# Side-chain chemistry at the interface between a minibinder and a MIP18 family-like protein

A site that mixes nonpolar and charged groups poses a problem of balance: a binder must cover exposed hydrocarbon without stranding the polar groups beside it. The site considered here, on a MIP18 family-like domain-containing protein from Cyanophyceae, presents such a mixture across helices and loops. All structures in this account are predicted, and every statement about binding is inferred from them without experimental measurement.

The target sequence is: MNNSLKTKEDVIALVQTKMNEVYDPCGLARGLSIGMVDMGLICSIDVEPVDNTWKVFLRIRFTSAGCEYFPYFEREIRERLEVYQQIESISLEWDKNMDWTPENLSEVAKSKLEEHNEKLLSAALQRQQLR

The starting design is a 94-residue minibinder: SKRLLQLIIIALEFFIDFLENPGSREGRMDYRFANIALYFLIKKVPDEEIKKQLKEIRKRARKLANSKEDKKEERESLIKQIREVIEILEKKIQ

Folding the sequences together gives this model.
Amino acid sequence: MNNSLKTKEDVIALVQTKMNEVYDPCGLARGLSIGMVDMGLICSIDVEPVDNTWKVFLRIRFTSAGCEYFPYFEREIRERLEVYQQIESISLEWDKNMDWTPENLSEVAKSKLEEHNEKLLSAALQRQQLR
Amino acid sequence: SKRLLQLIIIALEFFIDFLENPGSREGRMDYRFANIALYFLIKKVPDEEIKKQLKEIRKRARKLANSKEDKKEERESLIKQIREVIEILEKKIQ
């Protein structure tokens, strides 16, 4: 779990787990719970030891350019990680390269989105045909 | 298949709704969802020319959605392209 954060790998794994508990707002608006790791929103996770603690450096991206969701993601990420005494600091940076594509989705995320989209679009089509 | 083409048309109609009212928060969210859906639907399209057109539509729409500058003429041009593709798909469903 998180009882001992002795290696960089331990810290990175914790960070990934906690970031993936932060759900993408567009999916949530549609009743989908897809974490930001599964959505492919992580550009990098870098960690640096400081005495007995760790500095965490995060770069994240969004699915579109004019994303008003950076404050949401920052709040959700900090709430989940700042409770750990072993984490000295969190530096969060928005990557503005606009390079996200659906290829960045994890296989889990692709499966969830494909299933949901098929159901949603099929229901819309069915309602048209019943008239 | 007929169902595949019908689903693509519905997704494309979300693109048009967004392009006609780009300031709508609800419309923009619907568009983002439809764009991802179209990505998966395109993979199933056998006609290479239609597939190429749909990929171009997705690319143009993302560019407009990511632009800070409102480009009305470009939005109208893309809407025209989308409507032309919808017409082609509707004929194939016949």

The binder's first helix lies against target L121, A124 and L125. Its second helix reaches from target C26 and R30 to the region spanning W100 to N117, and its third forms hydrogen bonds to the backbone of target loops. Each round makes one mutation in the binder and compares the result with the incumbent, the best design up to that point.

## Round 1: R62A

With R62A, predicted binding is unchanged. The arginine, on the binder's third helix, donates a hydrogen bond to the backbone of target W100, whereas alanine makes no lasting contact. The bond appears dispensable, perhaps because water can replace it, although new contacts from binder L7 and R32 may offset its loss. The starting design remains the incumbent.

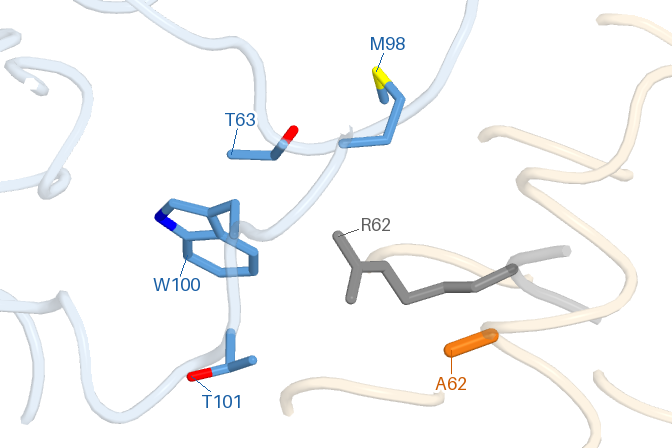
R62A beside target T63, M98, W100 and T101, with the old side chain in gray, the new one in orange and target residues in blue. Here and below, any dashes link polar atoms that lie close in one sampled model; some don't hold up in repeat predictions, and the text doesn't count them.

## Round 2: F40W

F40W, in the second helix, performs about as well as the incumbent in silico. Phenylalanine rests against target L105, K110 and E114, presumably using the hydrocarbon portions of the charged side chains. Tryptophan keeps these partners and adds target P102, while binder K44 loses its salt bridge to target E114. The larger ring seems to fit without net benefit, and it is not retained.

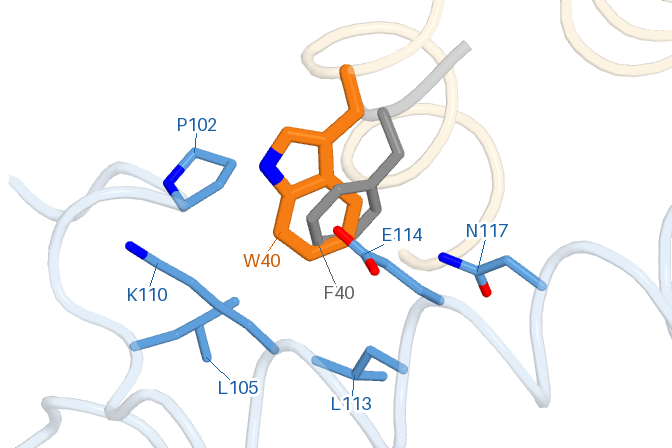
F40W with target P102, L105, K110, L113, E114 and N117.

## Round 3: Y39K

The neighbouring mutation Y39K is predicted to weaken binding severely. Binder Y39 lies against target P102 and E103 and hydrogen-bonds to the latter. Lysine could in principle pair with that glutamate, but the mutant cannot be placed reliably on the target. A flexible, charged chain is probably a poor substitute for a flat ring against proline, so tyrosine stays.

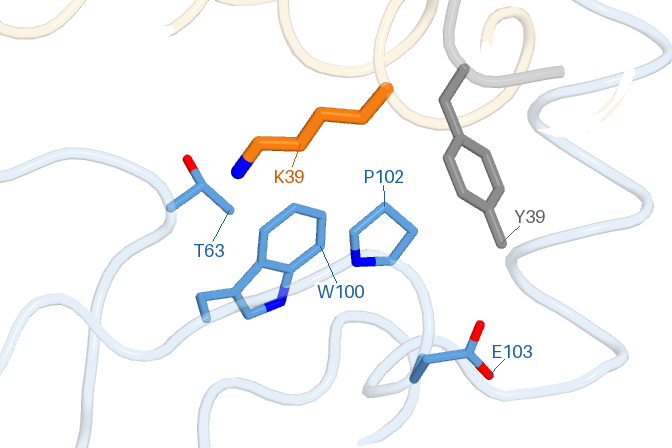
Y39K in the setting of target T63, W100, P102 and E103.

## Round 4: F40D

F40D underperforms in silico and is discarded. The ring's contacts with target L105, K110 and E114 disappear, aspartate establishes no stable replacement, and the salt bridge from binder K44 to target E114 is lost. A short carboxylate likely leaves the nonpolar surface uncovered, with no sign of a compensating ion pair to target K110.

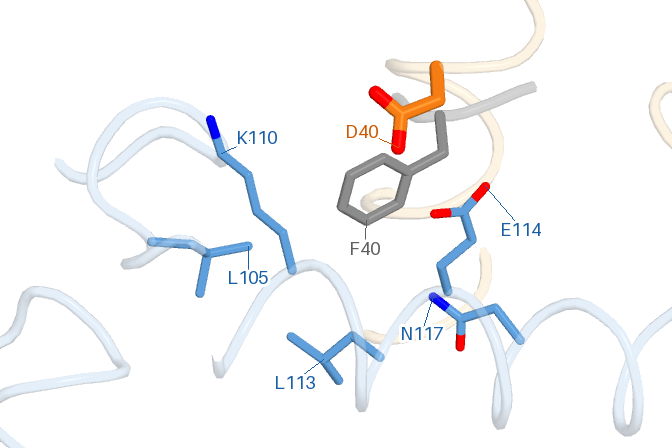
F40D shown against target L105, K110, L113, E114 and N117.

## Round 5: F40Y

Predicted binding is reduced by F40Y. Tyrosine adds only a hydroxyl to the ring that meets target L105, K110 and E114, yet the modelled binding mode becomes uncertain, leaving no dependable contacts to explain the result. Since tryptophan is tolerated, bulk alone is an unlikely cause; a polar group at the ring's tip may be the difficulty. Phenylalanine is kept.

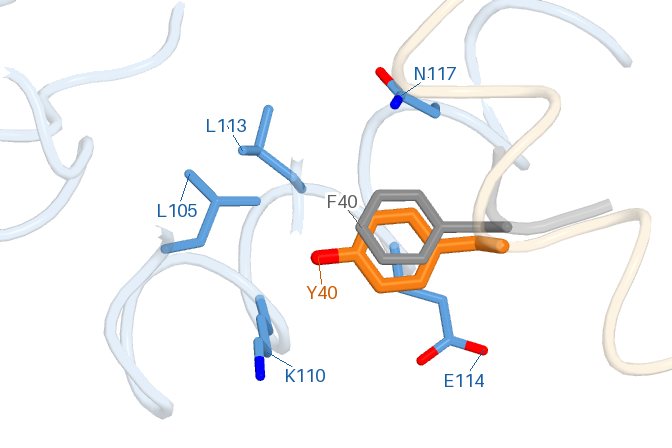
F40Y alongside target L105, K110, L113, E114 and N117.

## Round 6: Q6N

Q6N leaves predicted binding essentially where it was. Glutamine, in the binder's first helix, touches target L125, and the shorter asparagine does the same, suggesting that this contact tolerates a change in reach. The hydrogen bond from binder R62 to target W100 lapses, again without evident cost. The incumbent stands.

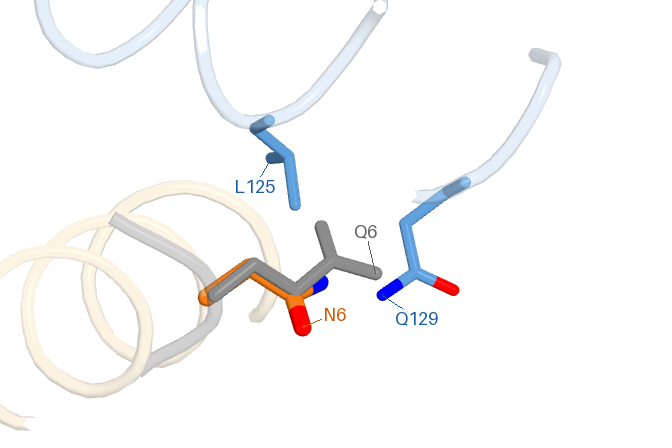
Q6N next to target L125 and Q129.

## Round 7: R25N

R25N makes no appreciable difference in silico. In the binder's second helix, R25 forms a salt bridge with target E68 and a hydrogen bond with target Y69, and asparagine sustains neither. Such polar pairs may contribute little because forming them means giving up favorable interactions with water. With no gain predicted, the mutation is not carried forward.

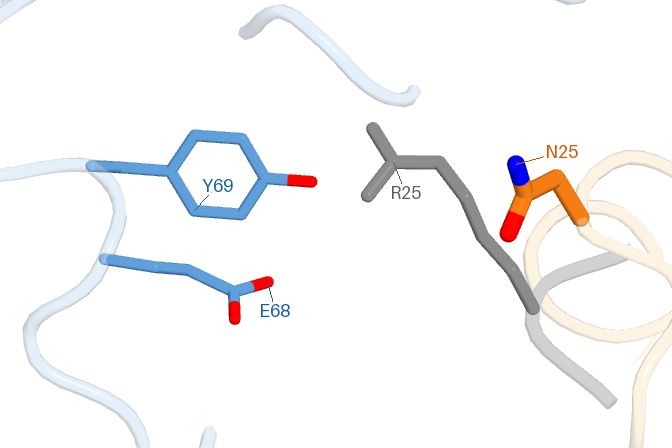
R25N near target E68 and Y69.

## Round 8: F40N

Under F40N the modelled interface deteriorates sharply. Where phenylalanine covers target L105, K110 and E114, the asparagine variant yields no trustworthy arrangement of the complex. Because asparagine is neutral, the earlier result with aspartate is unlikely to reflect charge alone; both small polar residues remove a broad nonpolar face. Why the amide fares worse is unclear. The incumbent is unchanged.

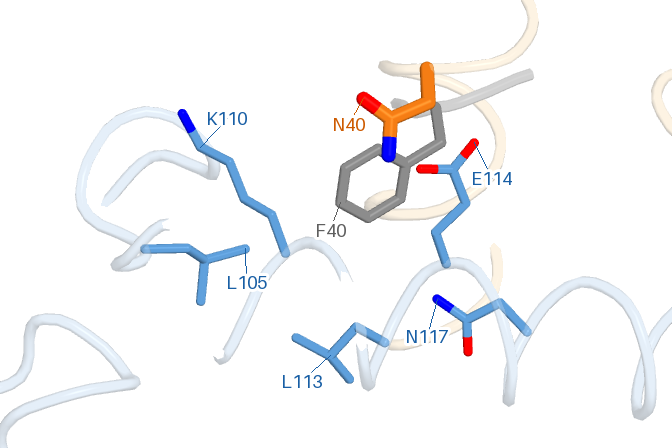
F40N with the surrounding target residues L105, K110, L113, E114 and N117.

## Round 9: M29I

M29I is predicted to strengthen binding substantially. Methionine, in the second helix, contacts target C26, whereas isoleucine settles against target R30. Elsewhere, the backbone of binder F33 gains a hydrogen bond to target N117, binder F14 reaches target A124, and binder R3 pairs with target E118. Binder R25 and K44 lose their salt bridges.

These scattered changes suggest that the compact, branched side chain helps the whole binder seat differently, although the contacts cannot show which change matters most. The M29I design becomes the incumbent.

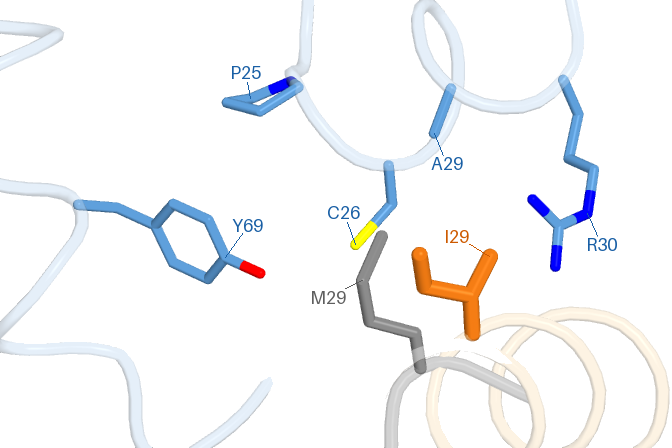
M29I among target P25, C26, A29, R30 and Y69.

## Round 10: F40G

On this background, F40G is predicted to diminish binding greatly. The incumbent's F40 lies against target P102 and K110, and glycine keeps no persistent contact. Binder R32 trades its hydrogen bond to target S64 for interactions with target D24 and T63, while binder F14 and E26 lose contacts. Removing the ring probably leaves a gap, and glycine may also destabilize the helix. The mutation is dropped.

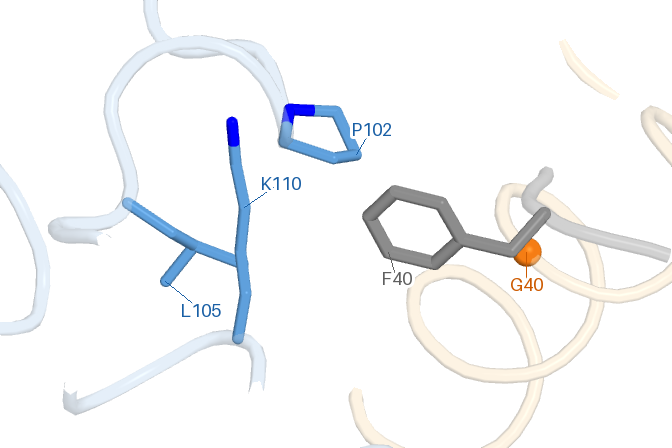
F40G facing target P102, L105 and K110.

## Round 11: L7V

The modelled interface deteriorates with L7V. Valine preserves the contact that leucine makes from the first helix to target L121, but binder A11 and F14 lose touch with that residue, and F14 also leaves target A124. The shorter, β-branched side chain may disturb how this helix lies along the target's nonpolar surface. Leucine is retained.

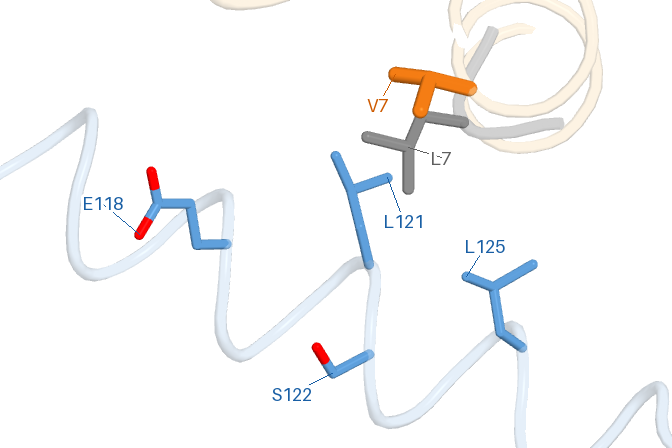
L7V opposite target E118, L121, S122 and L125.

## Round 12: Y39R

Y39R underperforms the incumbent by a wide margin in silico. Tyrosine's contacts with target P102 and E103 give way to a complex whose geometry is poorly determined. Arginine offers a planar group and a charge complementary to the glutamate, yet it behaves like lysine. This supports the inference that a positive charge cannot replace the aromatic ring, and the incumbent holds.

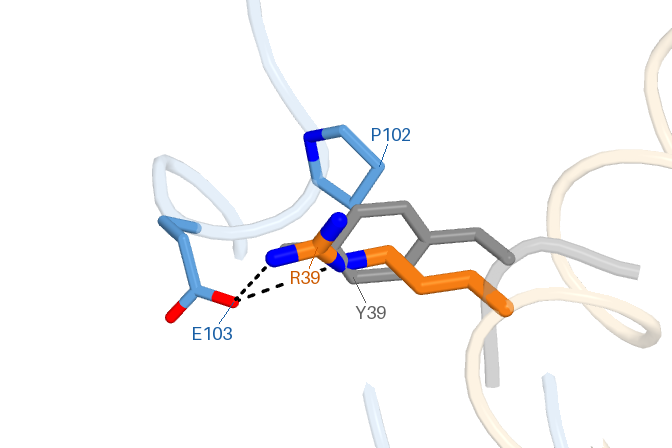
Y39R beside target P102 and E103.

## Round 13: Y39F

Predicted binding is unchanged by Y39F. Phenylalanine still lies against target P102 and E103 but lacks the hydroxyl that hydrogen-bonds to the glutamate; binder I36 also picks up a contact with target P102. The comparison suggests that the ring supplies most of this position's value. As the mutation brings no advantage, tyrosine remains.

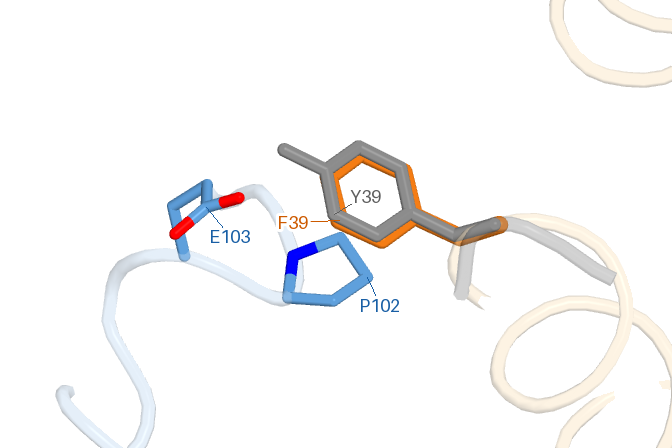
Y39F against target P102 and E103.

## Round 14: D30N

D30N is predicted to boost binding. In the second helix, binder D30 forms a salt bridge with target R30, which asparagine converts into a hydrogen bond. Nearby, binder R28 and Y31 gain contacts with target G66 and S64, and binder R32 forms a salt bridge with target D24. Some first-helix contacts recede, including the salt bridge from binder R3 to target E118.

A neutral amide may be cheaper to shield from water than a carboxylate while still engaging the arginine, allowing this segment to approach the target loops. The M29I/D30N design becomes the incumbent.

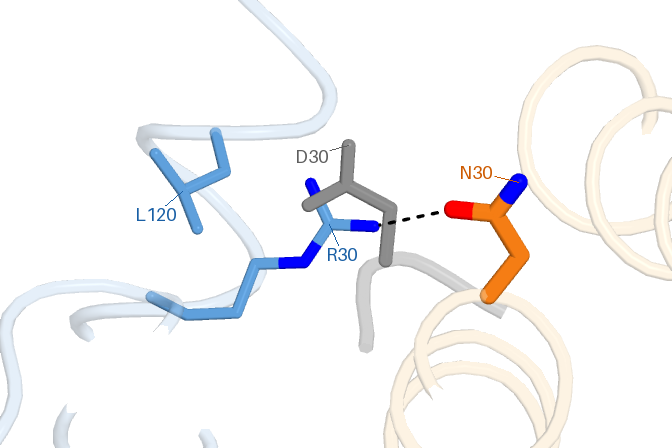
D30N with target R30 and L120.

## Round 15: L7K

L7K is predicted to weaken binding. Lysine keeps leucine's contact with target L121 and adds a salt bridge to target E118 and a hydrogen bond to target S122. However, binder F14 loses its contact with target L121. The new polar interactions apparently do not compensate for leucine's nonpolar shape, illustrating that a richer set of contacts need not mean a better design. The mutation is set aside.

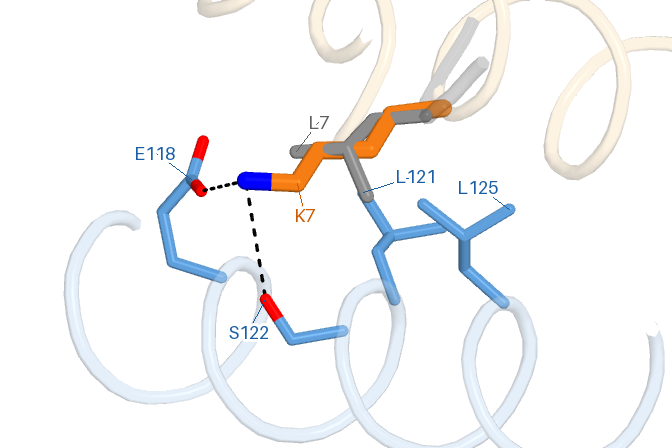
L7K near target E118, L121, S122 and L125.

## Round 16: L7I

With L7I, predicted binding is reduced. Isoleucine touches target L121 just as leucine does. The only loss is the hydrogen bond from binder Y39 to target E103, which seemed dispensable in round 13, so the contacts do not explain the outcome. Taken with valine and lysine, the result suggests a preference for leucine's particular shape beyond hydrophobicity alone. The incumbent keeps L7.

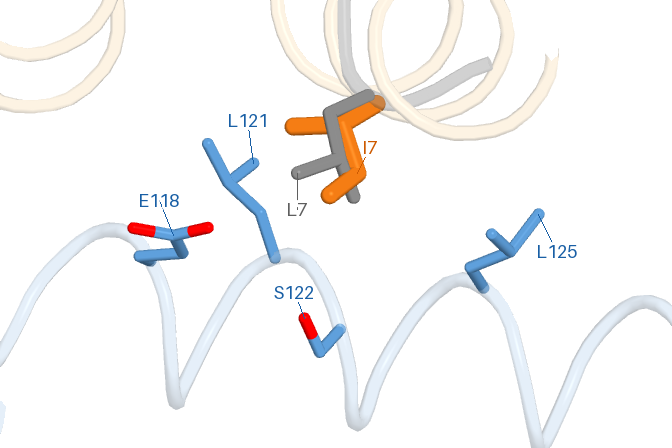
L7I alongside target E118, L121, S122 and L125.

## Round 17: Y39W

Y39W performs on a par with the incumbent in silico. Tryptophan preserves tyrosine's contacts with target P102 and E103, including a hydrogen bond to the glutamate, and extends to target K110. The position seems to accept aromatic rings of different sizes without rewarding the additional surface. The mutation is not adopted.

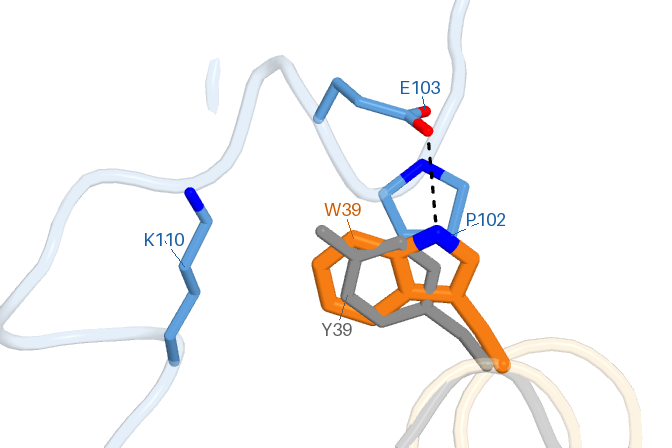
Y39W with target P102, E103 and K110.

## The resulting design

The best design overall is M29I/D30N. It outperforms the starting design by a large margin in silico, and its interface is modelled with confidence.

Its sequence is: SKRLLQLIIIALEFFIDFLENPGSREGRINYRFANIALYFLIKKVPDEEIKKQLKEIRKRARKLANSKEDKKEERESLIKQIREVIEILEKKIQ

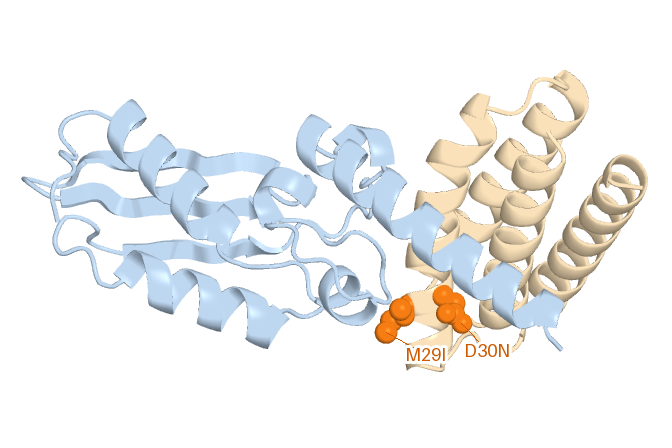
The whole final complex, with the target in pale blue, the binder in pale orange and the side chains that differ from the start as orange spheres.

## What the target asks of a binder

The predictions favor a binder anchored through its second helix and supported by its first. Near target R30, they favor isoleucine over methionine at binder position 29 and asparagine over aspartate at position 30. Against target P102 and E103, position 39 calls for an aromatic ring, with tyrosine, phenylalanine and tryptophan performing comparably. Position 40, which meets target K110, L113 and E114 in the final model, suits phenylalanine, and tryptophan is tolerated on the starting background. At position 7, facing target L121, leucine is preferred to every alternative tried. Binder R32, F33 and I36 also sit in the modelled interface, but their contributions are untested.

The predictions disfavor lysine or arginine at position 39; glycine, aspartate, asparagine or tyrosine at position 40; and valine, isoleucine or lysine at position 7. By contrast, the polar contacts of binder R25 and R62 can each be removed from the starting design at little predicted cost, and Q6 can be shortened. On this surface, the models favor well-fitted nonpolar side chains and a neutral hydrogen-bonding partner for target R30 over the pursuit of additional salt bridges.